# A helical minibinder for an Alba-like domain

An asparagine near the start of a target helix offers its amide for hydrogen bonding right beside a hydrophobic patch of methionine and isoleucine. Farther along, the helix carries charged side chains, and neighboring strands add more nonpolar surface. This site belongs to a DNA/RNA-binding, Alba-like domain-containing protein from Synchytrium, and the sequence shown may be just one domain of it. Every structure and outcome here is a computed prediction, and none comes from an experiment.

Target sequence: MENYRQKEVGEDDPPSDPEEIIITVNSKASQVSQQISKLLQDSLCNQANKEVVISGKGIAMNKAITVVELLKRSWNSHSGILNVSTELDSCKAADLWEPVTADLDRIYVIRNTPRIRLRVWTSTP

Starting binder, 88 residues: GSDSGEAIIELLLAALKLLLAFALQYGLPEIAKKIREKIKKAAAKMPKKEVEKEVKEALKEIKSYLSEEEAEKVEKTLKENIAEIASA

Modelled complex:
């Protein structure tokens, strides 16, 4: 490894939704859950039938799940039925390892990062 | 309807989903497959004690593939996530 050092190249991400809420390790699950609950309640009041997608990659997957579970527990069933569908896919990333000497070839290491996408919408009882 | 029995089962189902995420994060696809099956069974009116057993088995199996440090992190994070969900 002393003959190589890592440089970040980028990720080959699957397409994302324009209205997606991306959960990171720094997201606060209760705050995001309350935000989503408000969005869905406002949508019901306006008869807009809004759909929200919550996603998280790698270690953020736990927080994405937590957000949706908090939402489910706090949801007032008298306001409507909360629906959730779950998708699992992966994101590919390539790490470039450049040699410290010009004699060695570049090495690309491919990483697969799991992603969860939780689609949430409301319907009338 | 939410009573304490349903609330406990829902919490145990959340634990299985969190364990599924850990299995995927640590590259344990066969364990992830087993946990998906446990979730399906638990959602089909499995008794609370059986769901609790499934959670314990899934956690134990994941930990058996991890270093001591990683296993401690998984268990700590699981407990923190569940406590946050339960306090809502």
């Amino acid at each position: 490894m002393e003959n190589y050092r890592q440089k970040e190249v980028g990720e080959d991400d699957p397409p994302s939704d324009p209205e997606e809420i991306i959960i990171t390790v720094n997201s606060k699950a209760s705050q995001v859950s309350q935000q989503i609950s408000k969005l869905l309640q406002d949508s019901l009041c306006n008869q807009a039938n809004k759909e929200v997608v919550i996603s998280g990659k790698g270690i953020a997957m736990n927080k994405a799940i937590t957000v949706v579970e908090l939402l489910k527990r706090s949801w007032n069933s008298h306001s409507g039925i909360l629906n959730v569908s779950t998708e699992l896919d992966s994101c590919k990333a390539a790490d470039l390892w450049e040699p410290v000497t010009a004699d060695l070839d570049r090495i690309y290491v491919i990483r697969n990062t799991p992603r969860i996408r939780l689609r949430v919408w409301t319907s009338t009882p | 309807g939410s009573d304490s029995g349903e609330a406990i089962i829902e919490l145990l189902l959340a634990a299985l989903k969190l364990l599924l995420a850990f299995a995927l994060q640590y590259g344990l696809p066969e364990i992830a497959k087993k946990i998906r099956e446990k979730i399906k069974k638990a959602a089909a009116k499995m008794p609370k004690k059986e769901v609790e057993k499934e959670v314990k088995e899934a956690l134990k199996e994941i930990k058996s593939y991890l270093s001591e440090e990683e296993a401690e992190k998984v268990e700590k994070t699981l407990k923190e996530n569940i406590a946050e969900i339960a306090s809502a």

The binder meets the site with helices 1 and 4. On helix 1, Ala14, Lys17, Leu18, Ala21 and Phe22 cover the target's Met61, Asn62, Ile65 and Glu69. The binder's Leu24 extends to the target's Leu88 and Pro114, and its Gln25 to the Gly58 loop. On helix 4, Asn81, Glu84 and Ile85 follow the target from Asn62 to Arg73.

Each variant makes its changes to the incumbent, the best binder so far, and is compared with it.

## 1. Position 18

Lysine in place of Leu18 is expected to reduce affinity. On helix 1, the lysine keeps leucine's packing against the target's Asn62 and Ile65 and adds hydrogen bonds to Asn62 and Thr66. However, the binder's Gln25 loses its bonds to the target's Gly58 and Asn62. The new bonds may not repay that loss and the cost of partly burying a charge.

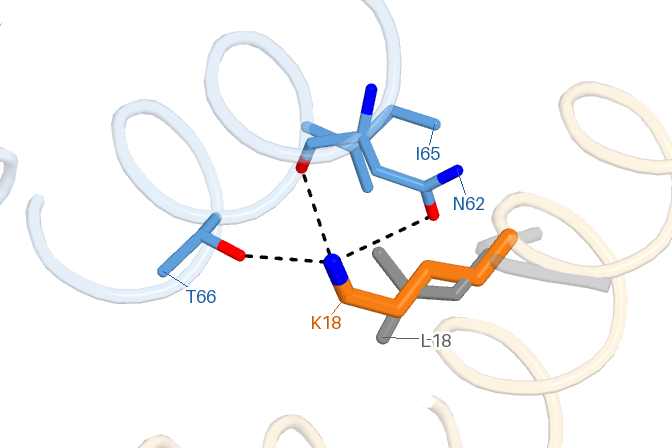
Lysine in place of Leu18 beside Asn62, Ile65 and Thr66, with the old side chain gray, the new one orange and the target's residues blue. The close-ups each come from a single predicted structure, whose polar contacts are dashed; only those that persist from model to model count as bonds in the text.

## 2. Positions 17 and 64

With leucine in place of Lys17 and lysine in place of Ser64, the variant scores above the incumbent and succeeds it. Lys17 forms a salt bridge with the target's Glu69 but also sits near the like charge of its Lys72. Leucine gives up these interactions and keeps the packing on the target's Ile65, a natural partner for a nonpolar side chain. Position 64, on helix 3, has no lasting target contact either way, so leucine is the likelier cause, though it is not tested alone.

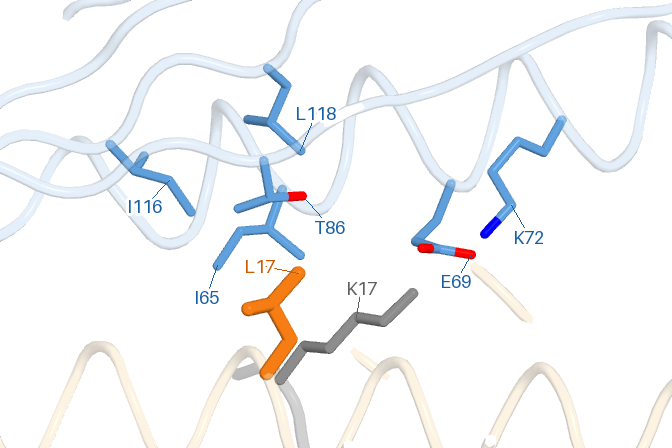
Leucine in place of Lys17, with the target's Ile65, Glu69 and Lys72.

## 3. Positions 17, 21, 25 and 81

Valine in place of Leu17, tyrosine in place of Ala21, isoleucine in place of Gln25 and leucine in place of Asn81 together score far below the incumbent. The complex cannot be placed reliably. The changes remove amides that bond to the target's Asn62 and put a large ring where alanine meets its Met61. Either lost bonding or crowding could be responsible.

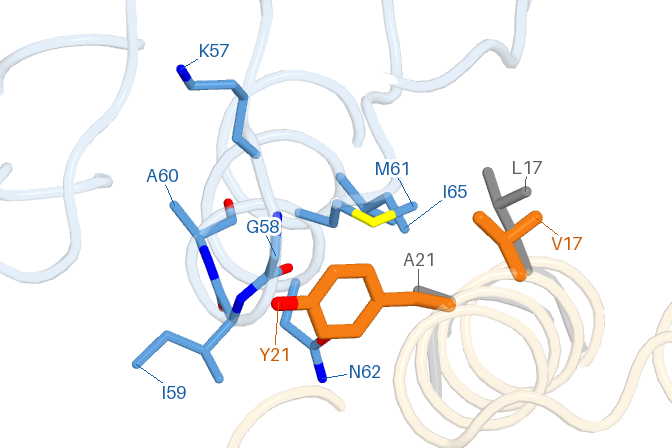
Tyrosine in place of Ala21 and valine in place of Leu17, laid onto the earlier pose near the target's Met61, Asn62 and Ile65.

## 4. Position 18

Isoleucine in place of Leu18 is expected to reduce affinity sharply. It still rests on the target's Ile65 but leaves Asn62. The binder's Gln25 also loses its bond to Asn62, and its Glu84 leaves the target's Thr66. Branching closer to the backbone may unsettle the fit with this particular set of neighbors.

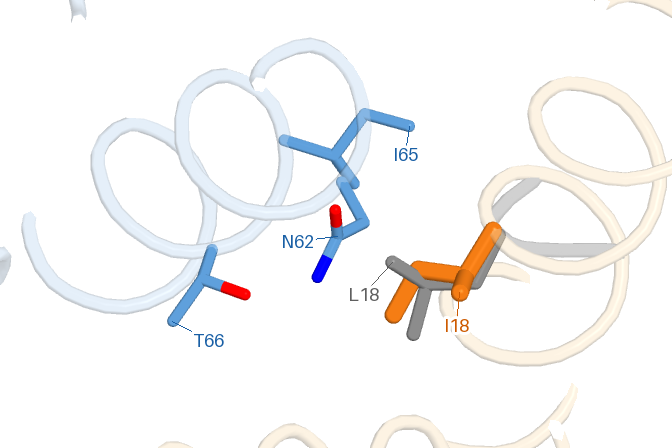
Isoleucine in place of Leu18, with the target's Asn62, Ile65 and Thr66.

## 5. Position 85

Glycine in place of Ile85 scores far below the incumbent. Near the end of helix 4, isoleucine lies against the target's Thr66, Glu69 and Arg73, and its backbone hydrogen-bonds to Arg73. With glycine, no dependable binding mode emerges. Removing the side chain probably empties that contact and may also loosen the helix.

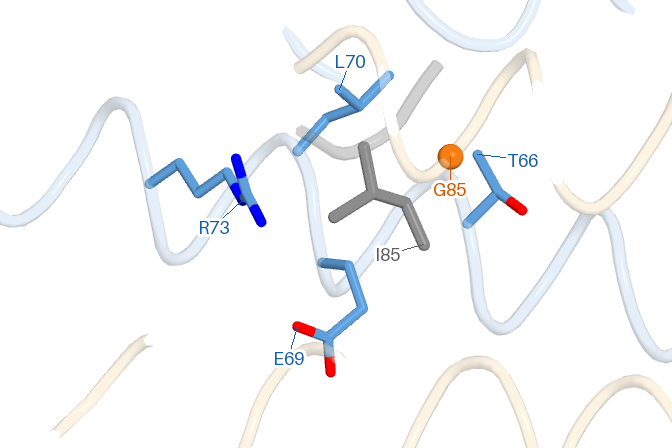
Glycine in place of Ile85, with the target's Thr66, Glu69, Leu70 and Arg73.

## 6. Position 21

Valine in place of Ala21 is expected to enhance affinity, and this variant becomes the incumbent. Alanine touches only the target's Met61, whereas valine also reaches Asn62 and Ile65. Elsewhere, the binder's Glu84 gains the target's Leu70 and its Leu24 loses the target's Leu88. The added methyl groups appear to fill spare room over the hydrophobic patch.

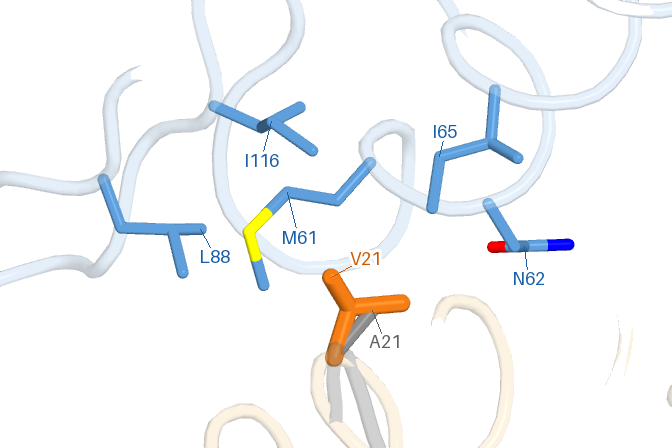
Valine in place of Ala21, with the target's Met61, Asn62 and Ile65.

## 7. Positions 21, 22, 24 and 85

Alanine in place of Val21, leucine in place of Phe22, isoleucine in place of Leu24 and leucine in place of Ile85 yield a score far below the incumbent's. The predicted arrangement is too uncertain to assign contacts. Returning to alanine undoes the previous gain, while the other changes reshape side chains that meet the target's Asn62, Pro114 and Arg73. Staying hydrophobic is apparently not enough.

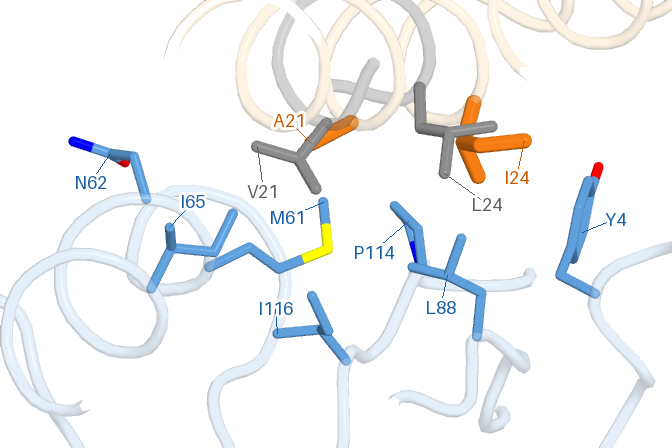
Alanine in place of Val21 and isoleucine in place of Leu24, overlaid on the earlier pose with the target's Met61, Ile65 and Pro114.

## 8. Positions 17, 25, 84 and 88

Tyrosine in place of Leu17, alanine in place of Gln25, valine in place of Glu84 and serine in place of Ala88 are expected to reduce affinity greatly. No clear docking remains. Tyrosine may crowd the target's Ile65, alanine cannot make glutamine's side-chain bonds, and valine shortens the reach toward the target's Thr66 and Leu70. The binder's Ala88, in the terminal loop, only grazes the target.

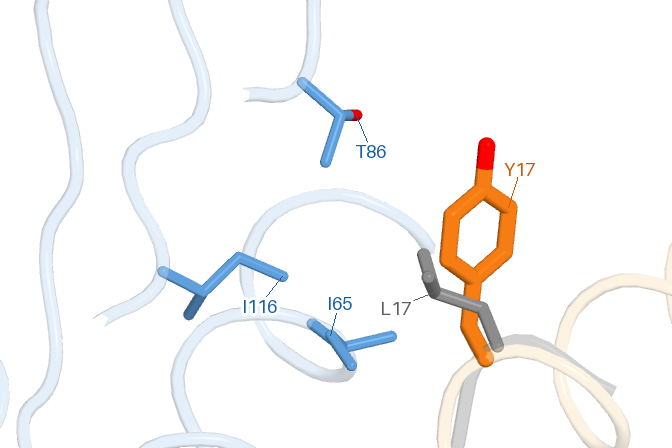
Tyrosine in place of Leu17, laid onto the earlier pose near the target's Ile65, Thr86 and Ile116.

## 9. Position 25

Asparagine in place of Gln25 scores far below the incumbent. Glutamine, at the end of helix 1, touches the target's Gly58 and Met61 and hydrogen-bonds to the Gly58 backbone and Asn62. The variant has no reliable placement. Asparagine keeps the amide but is one carbon shorter, which suggests that reach matters here.

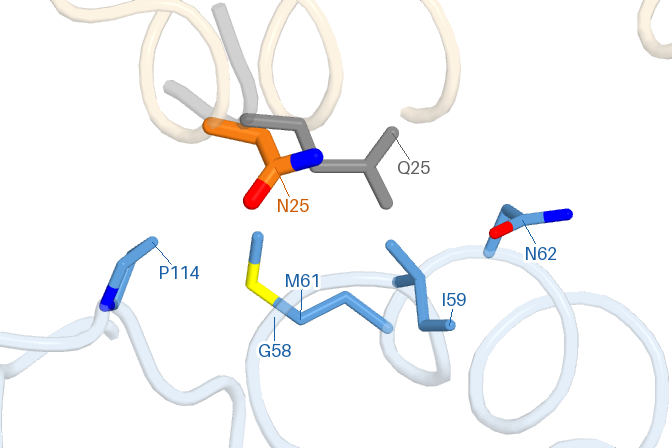
Asparagine in place of Gln25, overlaid on the earlier pose with the target's Gly58, Met61 and Asn62.

## 10. Positions 7, 11, 22 and 84

With isoleucine in place of Ala7, valine in place of Leu11, tyrosine in place of Phe22 and isoleucine in place of Glu84, expected affinity falls steeply. The binder's position becomes uncertain. Ala7 and Leu11 merely brush the target's Arg73, while Phe22 meets its Asn62 and Glu84 its Thr66 and Leu70. The added beta-branched residues could weaken the helices, but no single cause can be separated out.

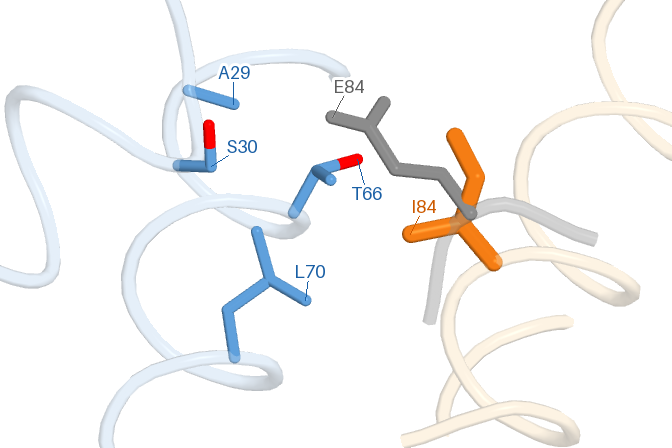
Isoleucine in place of Glu84, laid onto the earlier pose near the target's Thr66 and Leu70.

## 11. Positions 25, 29, 36 and 85

Leucine in place of Gln25, alanine in place of Pro29, tyrosine in place of Arg36 and glutamate in place of Ile85 score far below the incumbent. No trustworthy complex is predicted. Pro29 and Arg36, on helix 2, have little or no target contact. Likelier causes are the loss of the amide beside the target's Gly58 and the arrival of a charge near its Glu69.

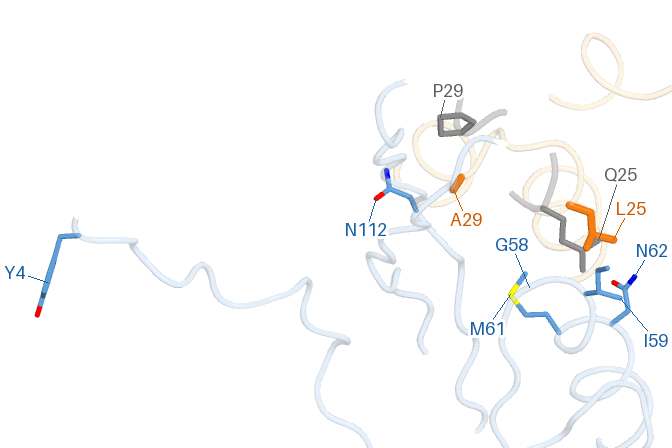
Leucine in place of Gln25 and alanine in place of Pro29, with the target's Gly58, Met61 and Asn62.

## 12. Position 81

Aspartate in place of Asn81 is expected to reduce affinity by a wide margin. The asparagine on helix 4 hydrogen-bonds to the target's Asn62, and without it the docking is unresolved. Aspartate has nearly the same shape, so the likely problem is chemical: it cannot donate a side-chain hydrogen bond, and its charge is costly to bury.

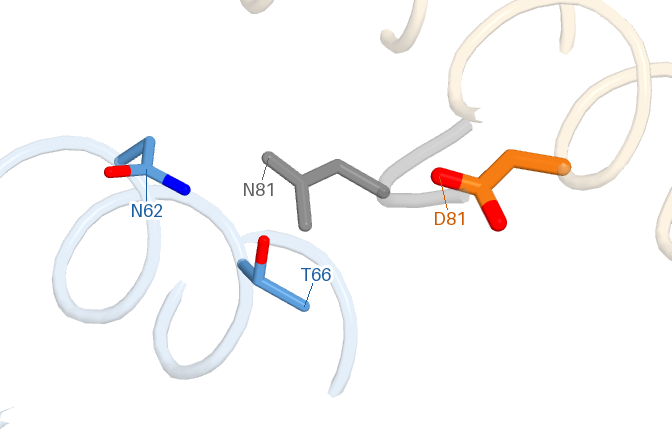
Aspartate in place of Asn81, overlaid on the earlier pose with the target's Asn62 and Thr66.

## 13. Positions 18 and 40

Isoleucine in place of Leu18, with asparagine in place of Lys40, scores far below the incumbent. Leucine lies against the target's Asn62 and Ile65, but the variant's contacts cannot be established. Lys40, on helix 2, makes no consistent target contact, so suspicion falls on isoleucine, as in variant 4.

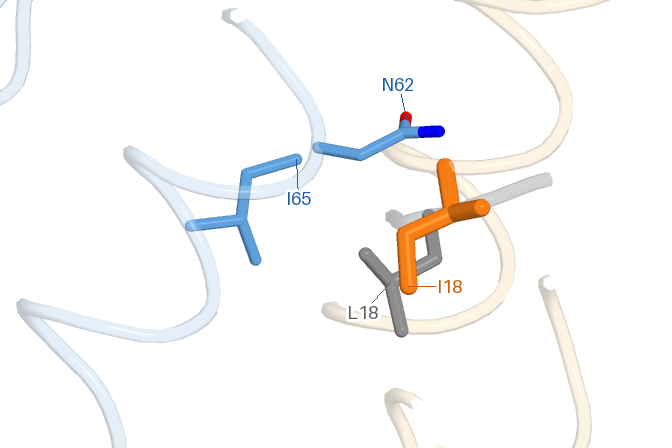
Isoleucine in place of Leu18, with the target's Asn62 and Ile65.

## 14. Positions 18, 20, 22 and 36

Isoleucine in place of Leu18, glutamine in place of Leu20, asparagine in place of Phe22 and glutamate in place of Arg36 are expected to enhance affinity. All four pass into the new incumbent.

Isoleucine again keeps the target's Ile65 and leaves Asn62, but the binder's new Asn22 hydrogen-bonds to Asn62 where phenylalanine only leaned on it. Gln20 retains contact with the target's Leu88, and Glu36 drops arginine's faint contact there. The binder's Leu24 regains Leu88, and its Glu10 forms a salt bridge with the target's Lys72, though close to the like charge of Glu69. Meanwhile, the binder's Val21 leaves Asn62 and its Gln25 loses its hydrogen bonds.

A new polar partner for Asn62 may be what makes isoleucine acceptable, but the gain belongs to the combination.

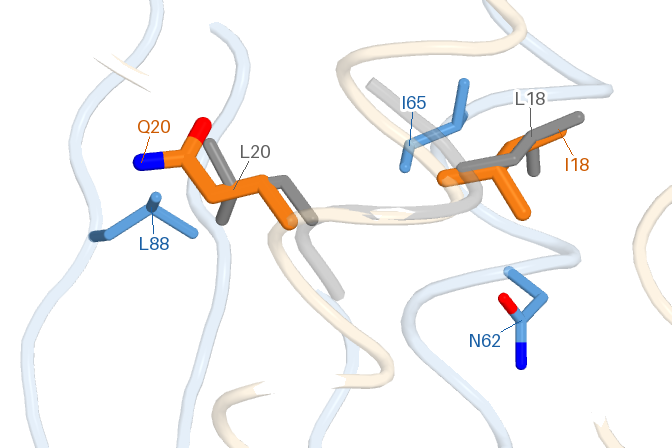
Isoleucine in place of Leu18 and glutamine in place of Leu20, with the target's Asn62, Ile65 and Leu88.

## 15. Positions 18, 20, 21 and 85

Leucine in place of Ile18, leucine in place of Gln20, alanine in place of Val21 and leucine in place of Ile85 score far below the incumbent. Some contacts are gained: Leu18 reaches the target's Asn62, Leu85 its Leu70 and Gln25 its Ile59. But Ala21 leaves the target's Ile65, and position 85 loses its backbone bond to Arg73. The binder's Leu17, Thr77 and Asn81 also part from the target's Thr86, Asn62 and Thr66, respectively. These losses suggest a poorer seating of both helices.

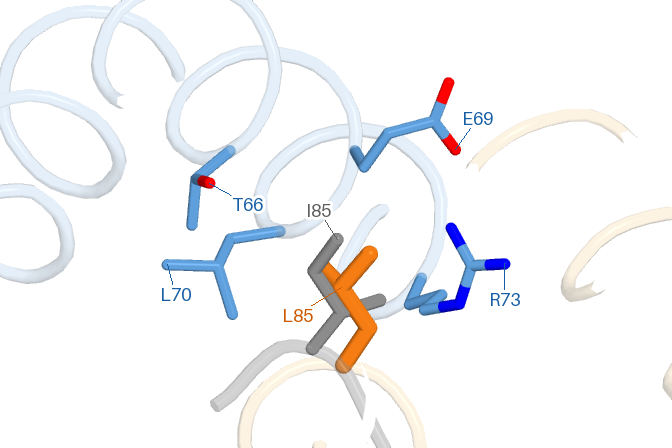
Leucine in place of Ile85, with the target's Thr66, Glu69, Leu70 and Arg73.

## 16. Positions 20 and 85

Tryptophan in place of both Gln20 and Ile85 is expected to reduce affinity severely. The original side chains lie against the target's Leu88 and the stretch from Thr66 to Arg73, respectively. The variant finds no convincing fit, perhaps because one or both rings are too bulky.

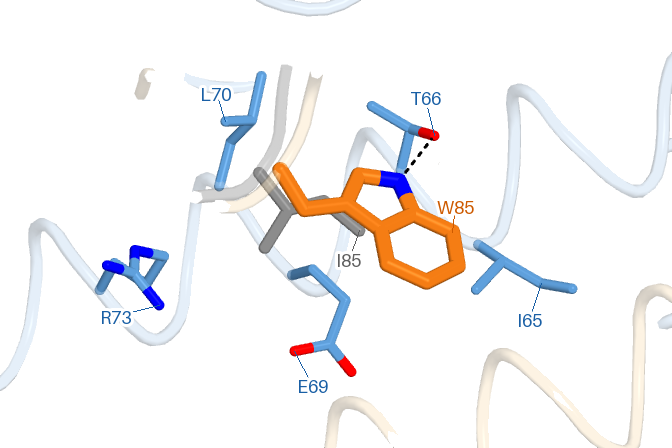
Tryptophan in place of Ile85, with the target's Thr66, Glu69 and Arg73.

## 17. Position 84

Methionine in place of Glu84 scores about level with the incumbent, which stays. It keeps glutamate's contact with the target's Thr66 and adds Leu70. The negative charge thus seems dispensable, and the extra nonpolar contact brings no clear predicted benefit.

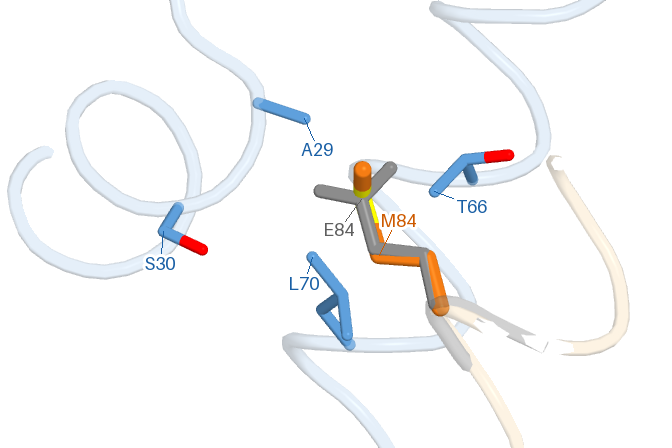
Methionine in place of Glu84, with the target's Thr66 and Leu70.

## 18. Positions 20 and 24

With proline in place of Gln20 and isoleucine in place of Leu24, the variant scores far below the incumbent. Both original residues touch the target's Leu88, and Leu24 also meets Pro114. The new pose is indeterminate. Proline lacks the backbone hydrogen that helix 1 needs, making it the main suspect, although isoleucine also appears in low-scoring variant 7.

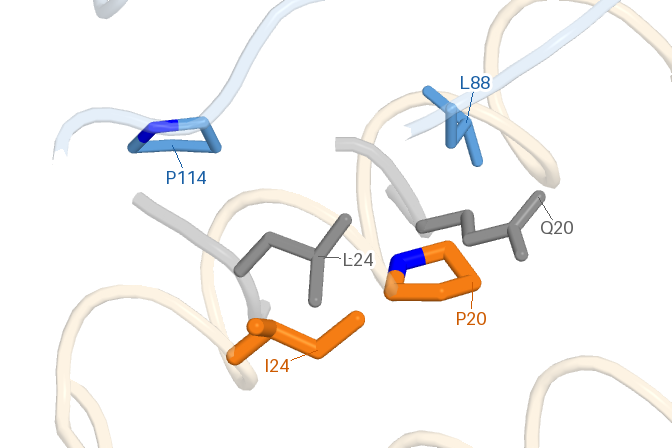
Proline in place of Gln20 and isoleucine in place of Leu24, laid onto the earlier pose near the target's Leu88 and Pro114.

## 19. Positions 14, 17, 18 and 25

Asparagine in place of Ala14, tyrosine in place of Leu17, leucine in place of Ile18 and glutamate in place of Gln25 are expected to reduce affinity substantially. No binding mode is well supported. Larger side chains replace the alanine against the target's Glu69 and the leucine among its Ile65, Thr86 and Ile116, and a charge arrives beside its Gly58. Crowding is plausible, but the changes are not separated.

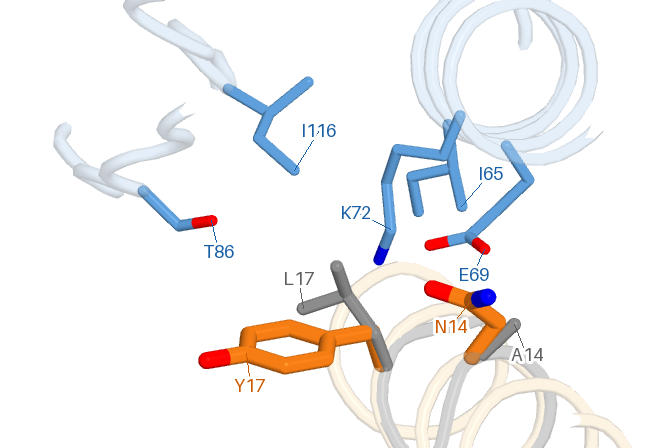
Tyrosine in place of Leu17 and asparagine in place of Ala14, overlaid on the earlier pose with the target's Ile65, Glu69, Thr86 and Ile116.

## The resulting binder

The best design is variant 14, which scores far above the start and has a confidently predicted interface. It carries Leu17 and Lys64 from variant 2, Val21 from variant 6, and its own Ile18, Gln20, Asn22 and Glu36.

Final binder sequence: GSDSGEAIIELLLAALLILQVNALQYGLPEIAKKIEEKIKKAAAKMPKKEVEKEVKEALKEIKKYLSEEEAEKVEKTLKENIAEIASA

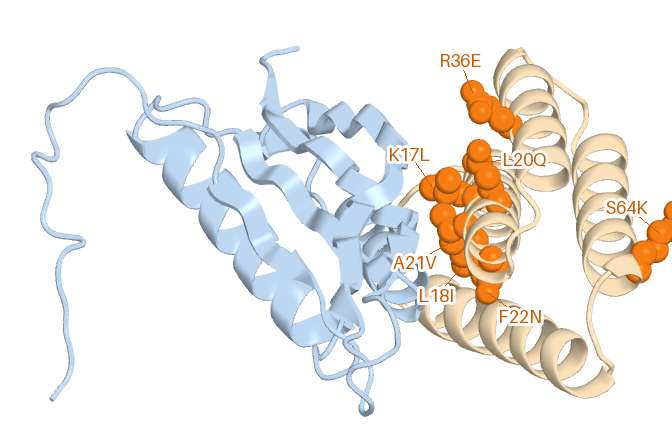
The whole final complex, with the target pale blue, the binder pale orange and the side chains that differ from the start as orange spheres.

## What this target wants

The predictions favor medium-sized aliphatic side chains on helix 1. Leu17 spans the target's Ile65, Thr86 and Ile116, Val21 covers its Met61 and Ile65, and Leu24 meets its Leu88 and Pro114. Valine at 21 is the only improvement traced to a single change. Position 18 depends on its neighbors: isoleucine is favored only as part of the combination with Gln20, Asn22 and Glu36.

Neutral amides suit the polar part of the site. The binder's Asn22 bonds to the target's Asn62, its Asn81 bonds to Thr66, and its Gln25 rests against Gly58. Shortening Gln25 or charging Asn81 is strongly disfavored in the designs tested.

On helix 4, the predictions favor keeping Ile85 against the target's Thr66, Glu69 and Arg73. Every variant that replaces it scores far lower, though only glycine is tested alone. Position 84 accepts either glutamate or methionine.

The predictions also argue against lysine at 18 and, less certainly because they come with other changes, against large aromatics at 17, 20, 21 or 85 and proline within helix 1.